# A minibinder against a streptococcal DUF2442 protein

The binder covered a surface of helices, strands and loops on a DUF2442 domain-containing protein from Streptococcus, where aromatic and aliphatic side chains lay among charged ones. All structures and binding outcomes described here were computed, and none was measured in an assay.

Target sequence: MKKAVKVEALPNYDIKVWYQDGKCFRYNVKQDIDNLKAFAHLRDEEQFKKVYLQYAGYAIAWGDGDEWEDVTMSTEVPYYEGEQILSAS

Starting binder, 65 residues: MSKKEILRSIVEGFPEMTLLEYKEALHSFFVEELGIEDEKEILMLIVQITRSKPAAKKMIEEIND

Folding the sequences together gives this model.
């Protein structure tokens, strides 16, 4: 499992994720929004902005902090499927 | 239907499910087929397997039918 320490919503359905190992990744969620029914509501930019970390940094979630109702993905997804970038950017 | 086949079916169905449907199917599987009682463990397994093809494949392979 890859522990995230920070997550941020960016334009165009990107998220930026900082990890405990010092690495940072950018991941585009649009593919999940377009192809997965559970993620479809994140096309609304106000919903997409509600990104936060769950379970001490082992899940990325979107919503108002409901661990069960909020849509989630493993922090391994941006780490292995995303693009590594500089943490300061 | 074997435990492996049940889990694979749930995972392969995710694209057409709501998150609630998917979480409930996985929760029922972990409780009823694998006998897991710790609710926090179940939640972390659901998170780990959701959207992660490698984690799903590994978990299916590790099941004893």
């Amino acid at each position: 499992m890859k522990k995230a320490v920070k997550v941020e919503a960016l334009p165009n359905y990107d998220i930026k994720v900082w990890y405990q190992d010092g690495k940072c990744f950018r991941y585009n969620v649009k593919q999940d929004i377009d192809n997965l029914k559970a993620f479809a509501h994140l096309r609304d930019e106000e919903q997409f902005k509600k990104v936060y970390l769950q379970y001490a940094g082992y899940a990325i979630a979107w919503g108002d902090g409901d661990e069960w109702e909020d849509v989630t993905m493993s922090t391994e997804v941006p780490y292995y499927e995303g693009e590594q970038i500089l943490s300061a950017s | 239907m074997s435990k492996k086949e049940i889990l694979r079916s749930i995972v392969e169905g995710f694209p057409e499910m709501t998150l609630l449907e998917y979480k409930e199917a996985l929760h029922s599987f972990f409780v009823e087929e694998l006998g897991i009682e710790d609710e926090k463990e179940i939640l972390m397994l659901i998170v780990q397997i959701t959207r992660s093809k490698p984690a799903a494949k590994k978990m299916i392979e590790e099941i004893n039918d």

Each trial made one or more replacements in the working design, meaning the best binder so far, and was judged against it.

## The target's aromatic loops and helical edge

Trial 1 made Leu43Ile in the binder's third helix, where leucine had rested on target Trp68. Predicted affinity held steady, and leucine stayed. Isoleucine lay against target Tyr55 instead, perhaps trading one aromatic partner for a comparable one.

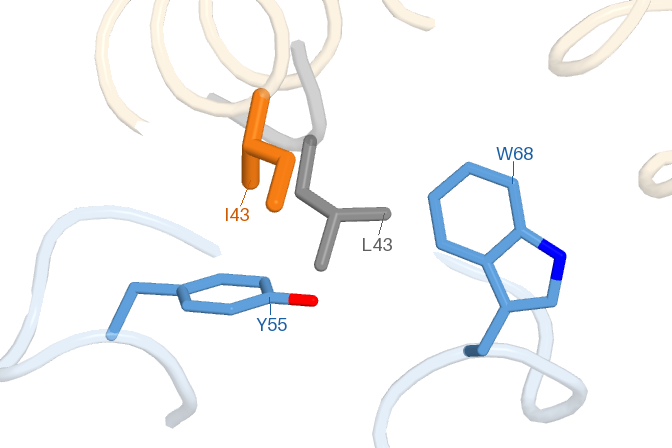
Leu43Ile beside target Tyr55 and Trp68, with the old side chain gray, the new one orange and target residues blue. Only one of the repeated predictions is pictured each time, with dashes for its possible hydrogen bonds; only those that persist from model to model count as bonds in the text.

Trial 2, Leu20Val + Lys23Leu, changed two second-helix residues that touched target Trp68; the lysine also hydrogen-bonded to the backbone of target Trp68 and Asp70. The pair produced a loss in predicted binding and was dropped. The variant could not be placed reliably on the target. Leucine's side chain cannot make those hydrogen bonds, a plausible cause, although neither replacement was tested alone.

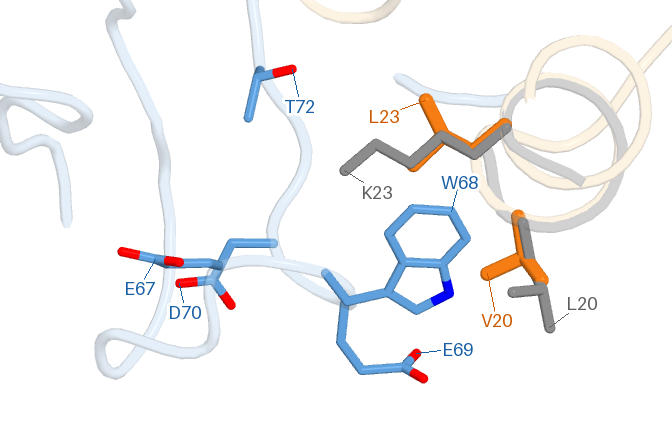
Leu20Val + Lys23Leu, laid onto the earlier design's pose, near target Glu67, Trp68, Glu69 and Asp70.

Trial 3 made Gln48Ser in the third helix, where glutamine had leaned on target Met1. Of the two designs, the variant was the better predicted binder, and it became the working design. Serine only grazed target Met1 and Ser74, and binder Ile46 left target Trp68. A smaller side chain may have let the helix settle more comfortably.

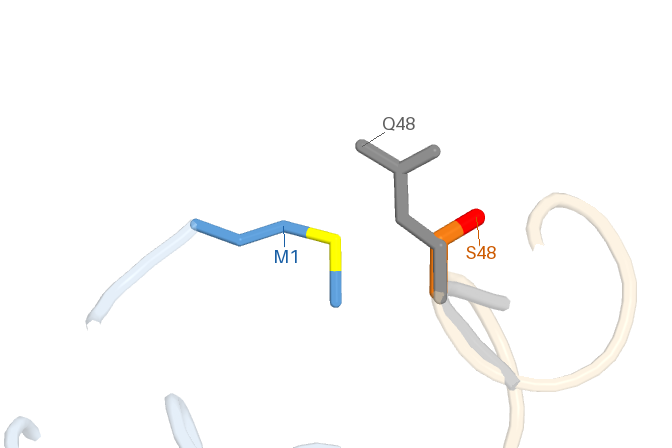
Gln48Ser beside target Met1.

Trial 4 combined Phe14Tyr + Met17Ser. The first-helix phenylalanine had nestled against target Leu36, Ala38 and Phe39, while the loop methionine brushed target Lys37 and Ala38. Afterward the binder was expected to bind far more loosely, and the pair was discarded. No dependable bound arrangement emerged. An added hydroxyl may have suited this nonpolar patch poorly, but the serine could also have contributed.

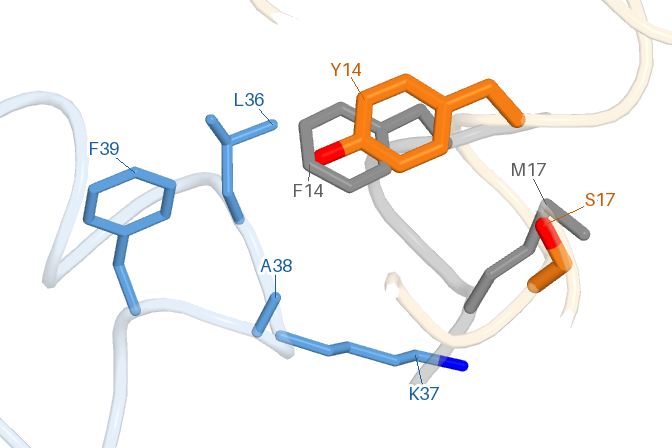
Phe14Tyr + Met17Ser with target Leu36, Lys37, Ala38 and Phe39.

Trial 5 made Leu19Ile in the second helix, where leucine had contacted target Ala38 and Val71. With it in place, the binder was predicted to outperform the working design by a wide margin, and it was carried forward. Isoleucine kept the same partners, but binder Met17 gained a backbone hydrogen bond with target Ala38, and binder Leu20 and Met44 reached target Glu69 and Tyr58, respectively. Branching closer to the backbone probably seated the surrounding interface better.

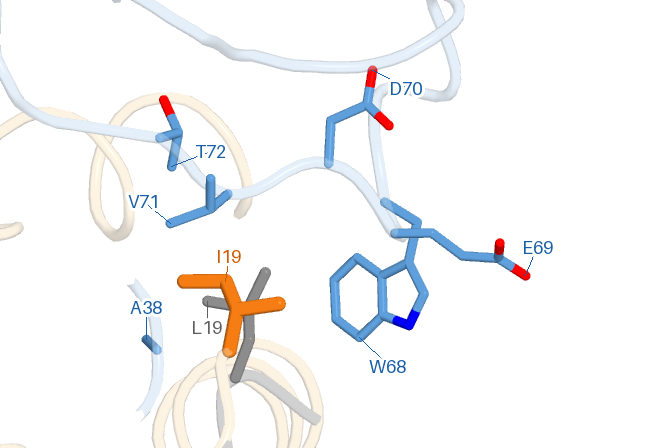
Leu19Ile with target Ala38 and the stretch from Trp68 to Thr72.

## The target's N-terminus and the interface margins

Trial 6 modified the third helix through Met44Phe, at a methionine touching target Met1, Tyr55 and Tyr58. Computed affinity was about unchanged, so methionine remained. The ring kept target Met1 and Tyr58 but not Tyr55, suggesting that either large hydrophobic residue could serve.

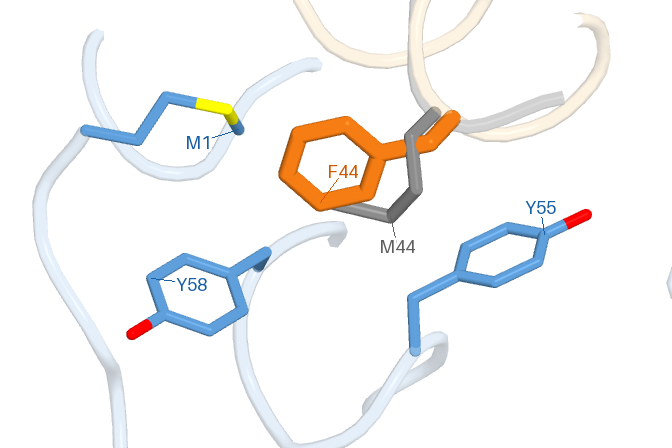
Met44Phe among target Met1, Tyr55 and Tyr58.

Trial 7 introduced Ser48Leu, where serine by now rested against target Met1. It produced a large loss in predicted binding and was rejected. Leucine still touched that methionine, but binder Leu43 lost target Tyr55 and binder Thr50 lost target Met73, while binder Ile46 returned to target Trp68. Since both glutamine and leucine fared worse than serine, bulk here probably shifted the helix.

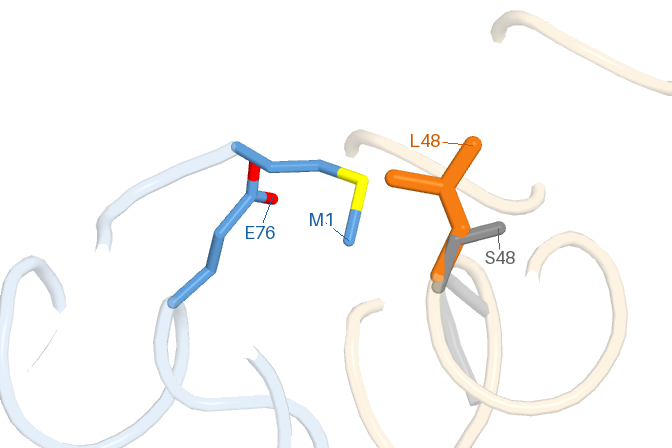
Ser48Leu near target Met1 and Glu76.

Trial 8 paired Phe14Gln + Glu24Tyr. The phenylalanine had covered target Ala38 and Phe39, and the second-helix glutamate had scarcely reached target Trp68. The working design was by far the better predicted binder and was retained. Tyrosine lay against target Trp68, but glutamine found no lasting partner. Lost nonpolar packing at position 14 was a likely cause, though the pairing left this unproven.

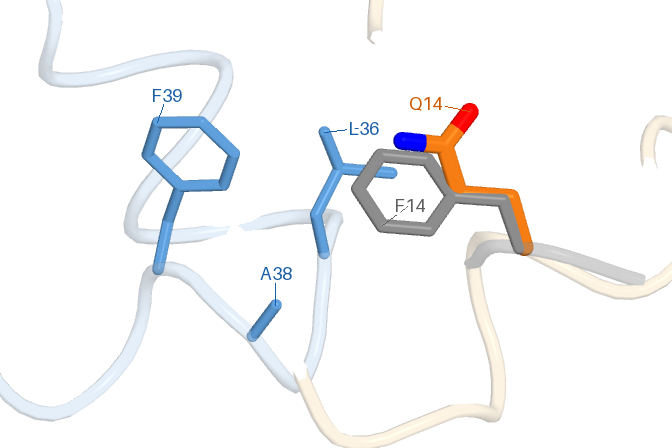
Phe14Gln with target Leu36, Ala38 and Phe39.

Trial 9 made Ala55Glu in the fourth helix, where alanine had lightly touched target Glu76. After this replacement, modelled binding was much weaker, and alanine stayed. The new carboxylate sat close to that of target Glu76, and binder Thr50 lost target Met73. Charge repulsion probably made even this marginal position costly.

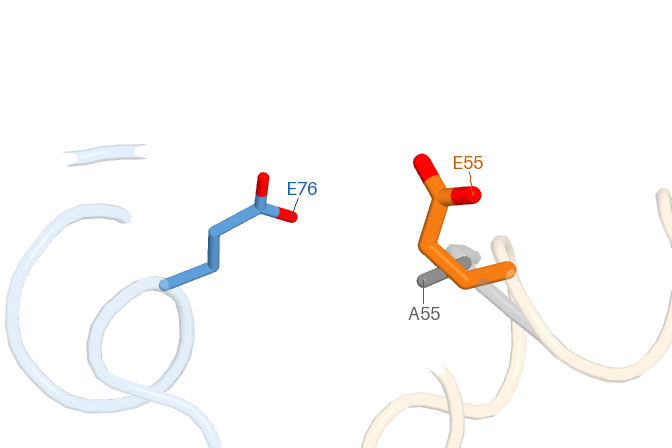
Ala55Glu beside target Glu76.

Trial 10 made Ser28Asn at a second-helix position with no persistent target contact. The variant matched the working design in predicted binding and was not adopted. Asparagine found no partner either, which probably explained the indifference.

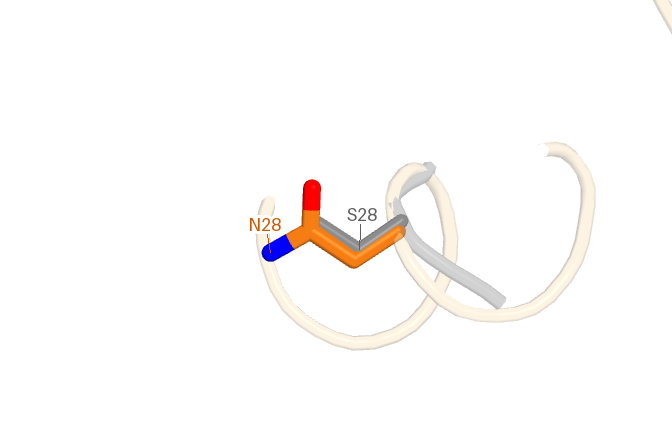
Ser28Asn, with no target residue near enough to be drawn.

## Around target Lys37 and the acidic Trp68 loop

Trial 11 altered the loop between the binder's first two helices through Thr18Tyr, where threonine had lain against target Lys37. Predicted affinity fell sharply, and threonine was kept. No trustworthy placement of the variant was obtained, so contacts could not explain the loss.

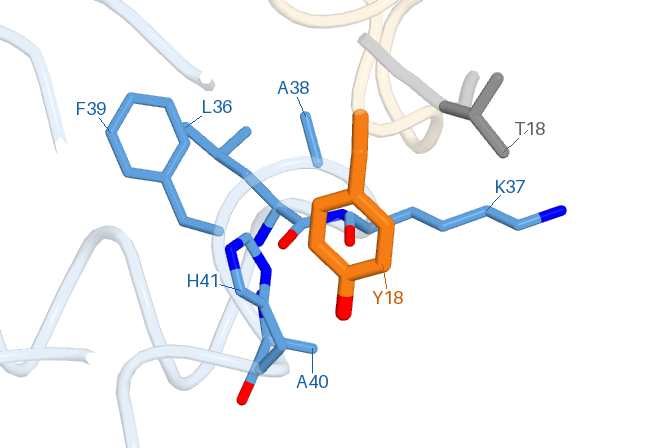
Thr18Tyr, laid onto the earlier design's pose, beside the target stretch from Leu36 to His41.

Trial 12 introduced Lys23Tyr. The lysine had lain along target Trp68 and hydrogen-bonded to the backbone of target Glu67, Trp68 and Asp70. The replacement produced a large loss in computed binding and was set aside. Tyrosine kept target Trp68 and bonded to target Thr72, but the backbone bonds vanished, and binder Ile19 and Leu20 lost some earlier partners. A flexible chain ending in a positive charge probably suited the carbonyls of this acidic loop better than a rigid ring did.

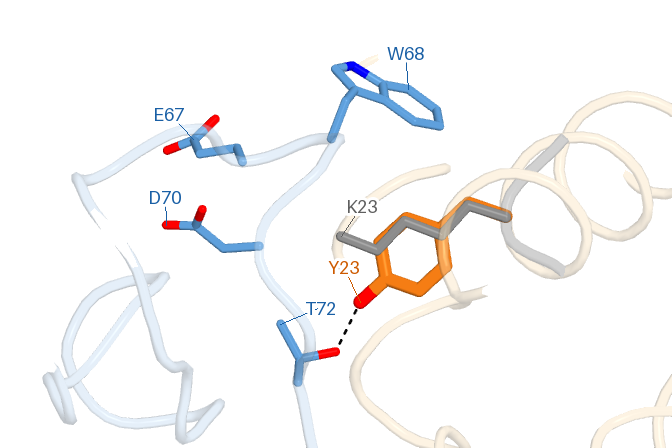
Lys23Tyr with target Glu67, Trp68, Asp70 and Thr72.

Trial 13 combined Glu24Lys + Leu43Met. The glutamate had skimmed target Trp68, and the leucine had contacted target Tyr55 and Trp68. The better predicted binder was the variant, which became the working design. Lysine still only skimmed the tryptophan, whereas methionine kept both aromatic partners and added target Glu67. Binder Ile19 also gained target Glu69 and Asp70, although binder Leu20 lost target Glu69. Methionine's longer reach, the charge reversal near an acidic loop, or both may have helped.

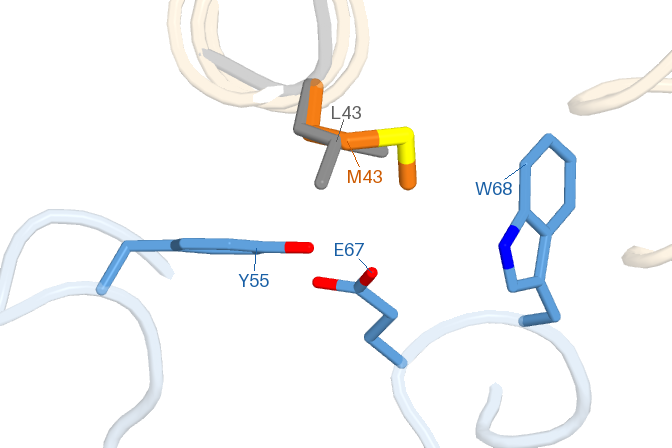
Leu43Met among target Tyr55, Glu67 and Trp68.

Trial 14 made Lys23Phe, where lysine now bonded to the backbone of target Glu67 and Asp70 and still touched target Trp68. The binder was then expected to bind more loosely, so lysine remained. Phenylalanine met target Trp68 and Thr72 without hydrogen bonds, and binder Ile19 and Met43 lost contacts. As with tyrosine, ring packing apparently could not make up for the lysine's polar bonds.

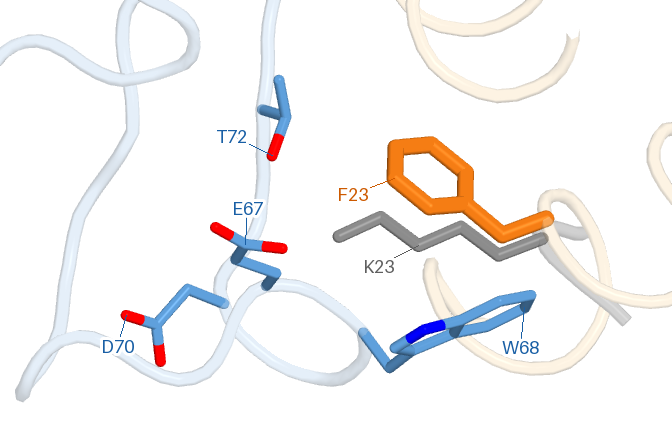
Lys23Phe with target Glu67, Trp68, Asp70 and Thr72.

Trial 15 made Leu20Ile, at a leucine resting on target Trp68. With isoleucine in place, predicted binding matched that of the working design, which was left unchanged. The side chain contacted target Glu69 instead, seemingly an even exchange. The same swap had mattered greatly at binder position 19, so the value of branching appeared to depend on the exact site.

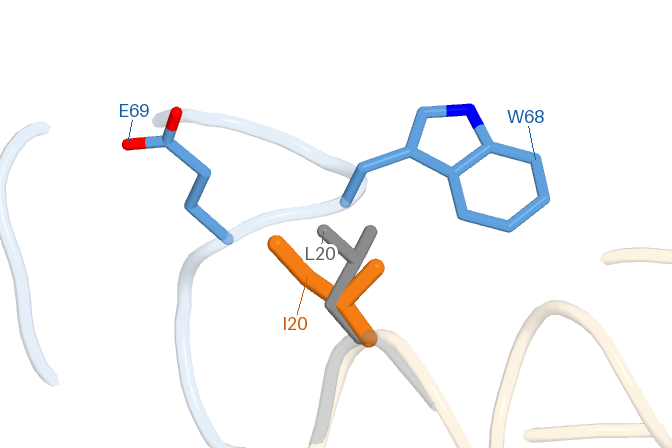
Leu20Ile beside target Trp68 and Glu69.

## The binder's third helix and connecting loops

Trial 16 modified the third helix through Leu45Lys, where leucine had no stable target partner. Modelled affinity stayed level, and the replacement was not kept. Lysine likewise made no lasting contact, and a new backbone hydrogen bond from binder Ser48 to target Ser74 brought no evident benefit.

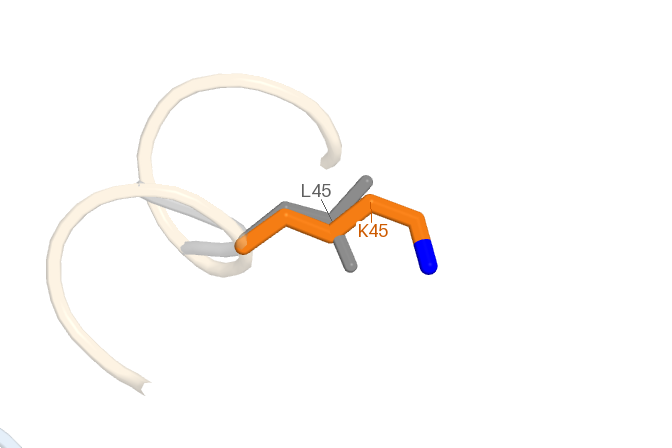
Leu45Lys, with no target residue close enough to be shown.

Trial 17 introduced Ile19Trp + Arg51Lys. The isoleucine had contacted target Ala38, Glu69, Asp70 and Val71. The loop arginine had hydrogen-bonded to target Tyr27, lain against target Met73 and Val77, and formed salt bridges with target Asp32 and Glu81. The pair produced a large loss in predicted binding and was rejected. Lysine kept the bonds to target Tyr27 and Asp32 but lost the bridge to Glu81. Tryptophan bonded to the backbone of target Asp70, while binder Lys23 lost its own bond there. Either the ring's bulk or the loss of arginine's broad charged group could have been responsible.

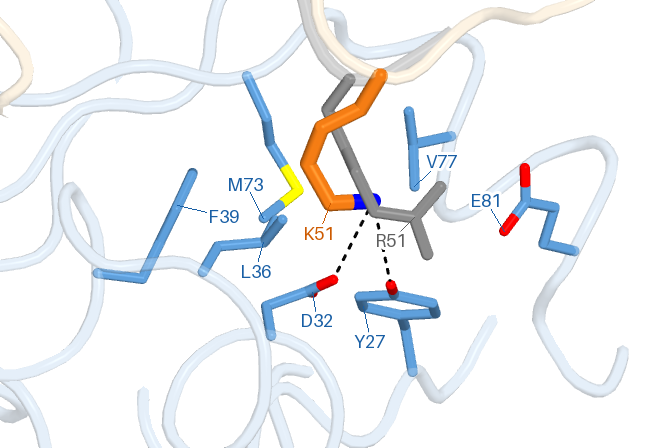
Arg51Lys with target Tyr27, Asp32, Leu36, Phe39, Met73, Val77 and Glu81.

Trial 18 paired Thr18Tyr + Leu20Glu, at residues that had touched target Lys37 and Trp68, respectively. Of the two designs, the working design was predicted to bind better, and it stood. Both new residues kept those partners, but glutamate also pressed against target Glu69, where like charges may have repelled. Tyrosine, unfavorable alone in an earlier design, may have contributed too, although here it could be accommodated.

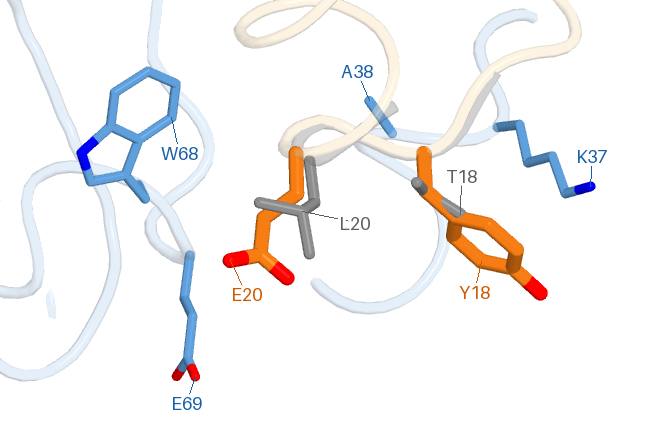
Thr18Tyr + Leu20Glu with target Lys37, Ala38, Trp68 and Glu69.

Trial 19 made Thr18Gly, removing the side chain that lay against target Lys37. Afterward the binder was expected to bind about as before, and threonine stayed. Glycine made only glancing contact with target Lys37 and Ala38, suggesting that threonine's packing had contributed little.

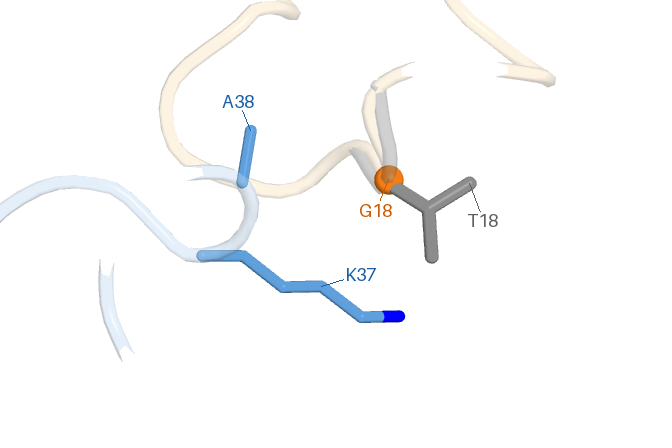
Thr18Gly beside target Lys37 and Ala38.

## The whole interface

The best design overall carried Leu19Ile + Glu24Lys + Leu43Met + Gln48Ser. Its interface was modelled with confidence, and it was predicted to bind far better than the starting binder.

Final sequence: MSKKEILRSIVEGFPEMTILEYKKALHSFFVEELGIEDEKEIMMLIVSITRSKPAAKKMIEEIND

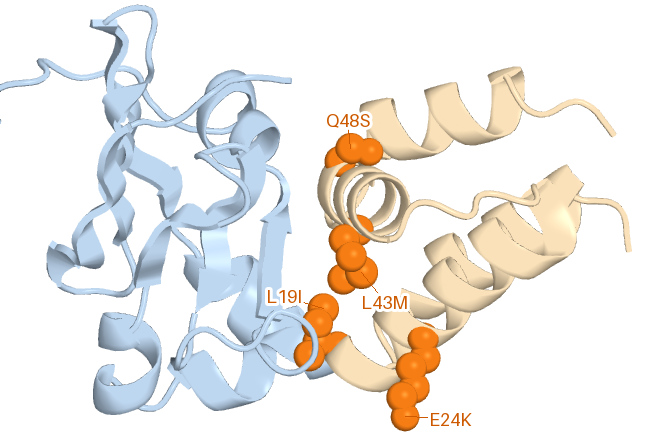
The final complex, with the target pale blue, the binder pale orange and side chains that differ from the start as orange spheres.

The predictions most clearly favored three binder residues: isoleucine at 19 against target Ala38 and Val71, lysine at 23 bonding to the backbone of the target's acidic loop, and a small serine at 48 beside target Met1. They also favored keeping binder Phe14 on target Ala38 and Phe39, keeping binder Arg51 between target Asp32 and Glu81, and pairing binder Lys24 with Met43, although that evidence came from double replacements.

In the favored model, hydrophobic side chains at binder positions 20, 43, 44 and 47 covered the region around target Tyr55 and Trp68, with some latitude in shape at the first three. Binder Pro15, Met17 and Thr50 added backbone hydrogen bonds to target Lys37, Ala38 and Ser74, respectively. The predictions disfavored giving the binder bulk at 48, an aromatic ring at 23 or tyrosine at 18, as well as negative charge beside the target's glutamates, clearly at 55 and possibly at 20.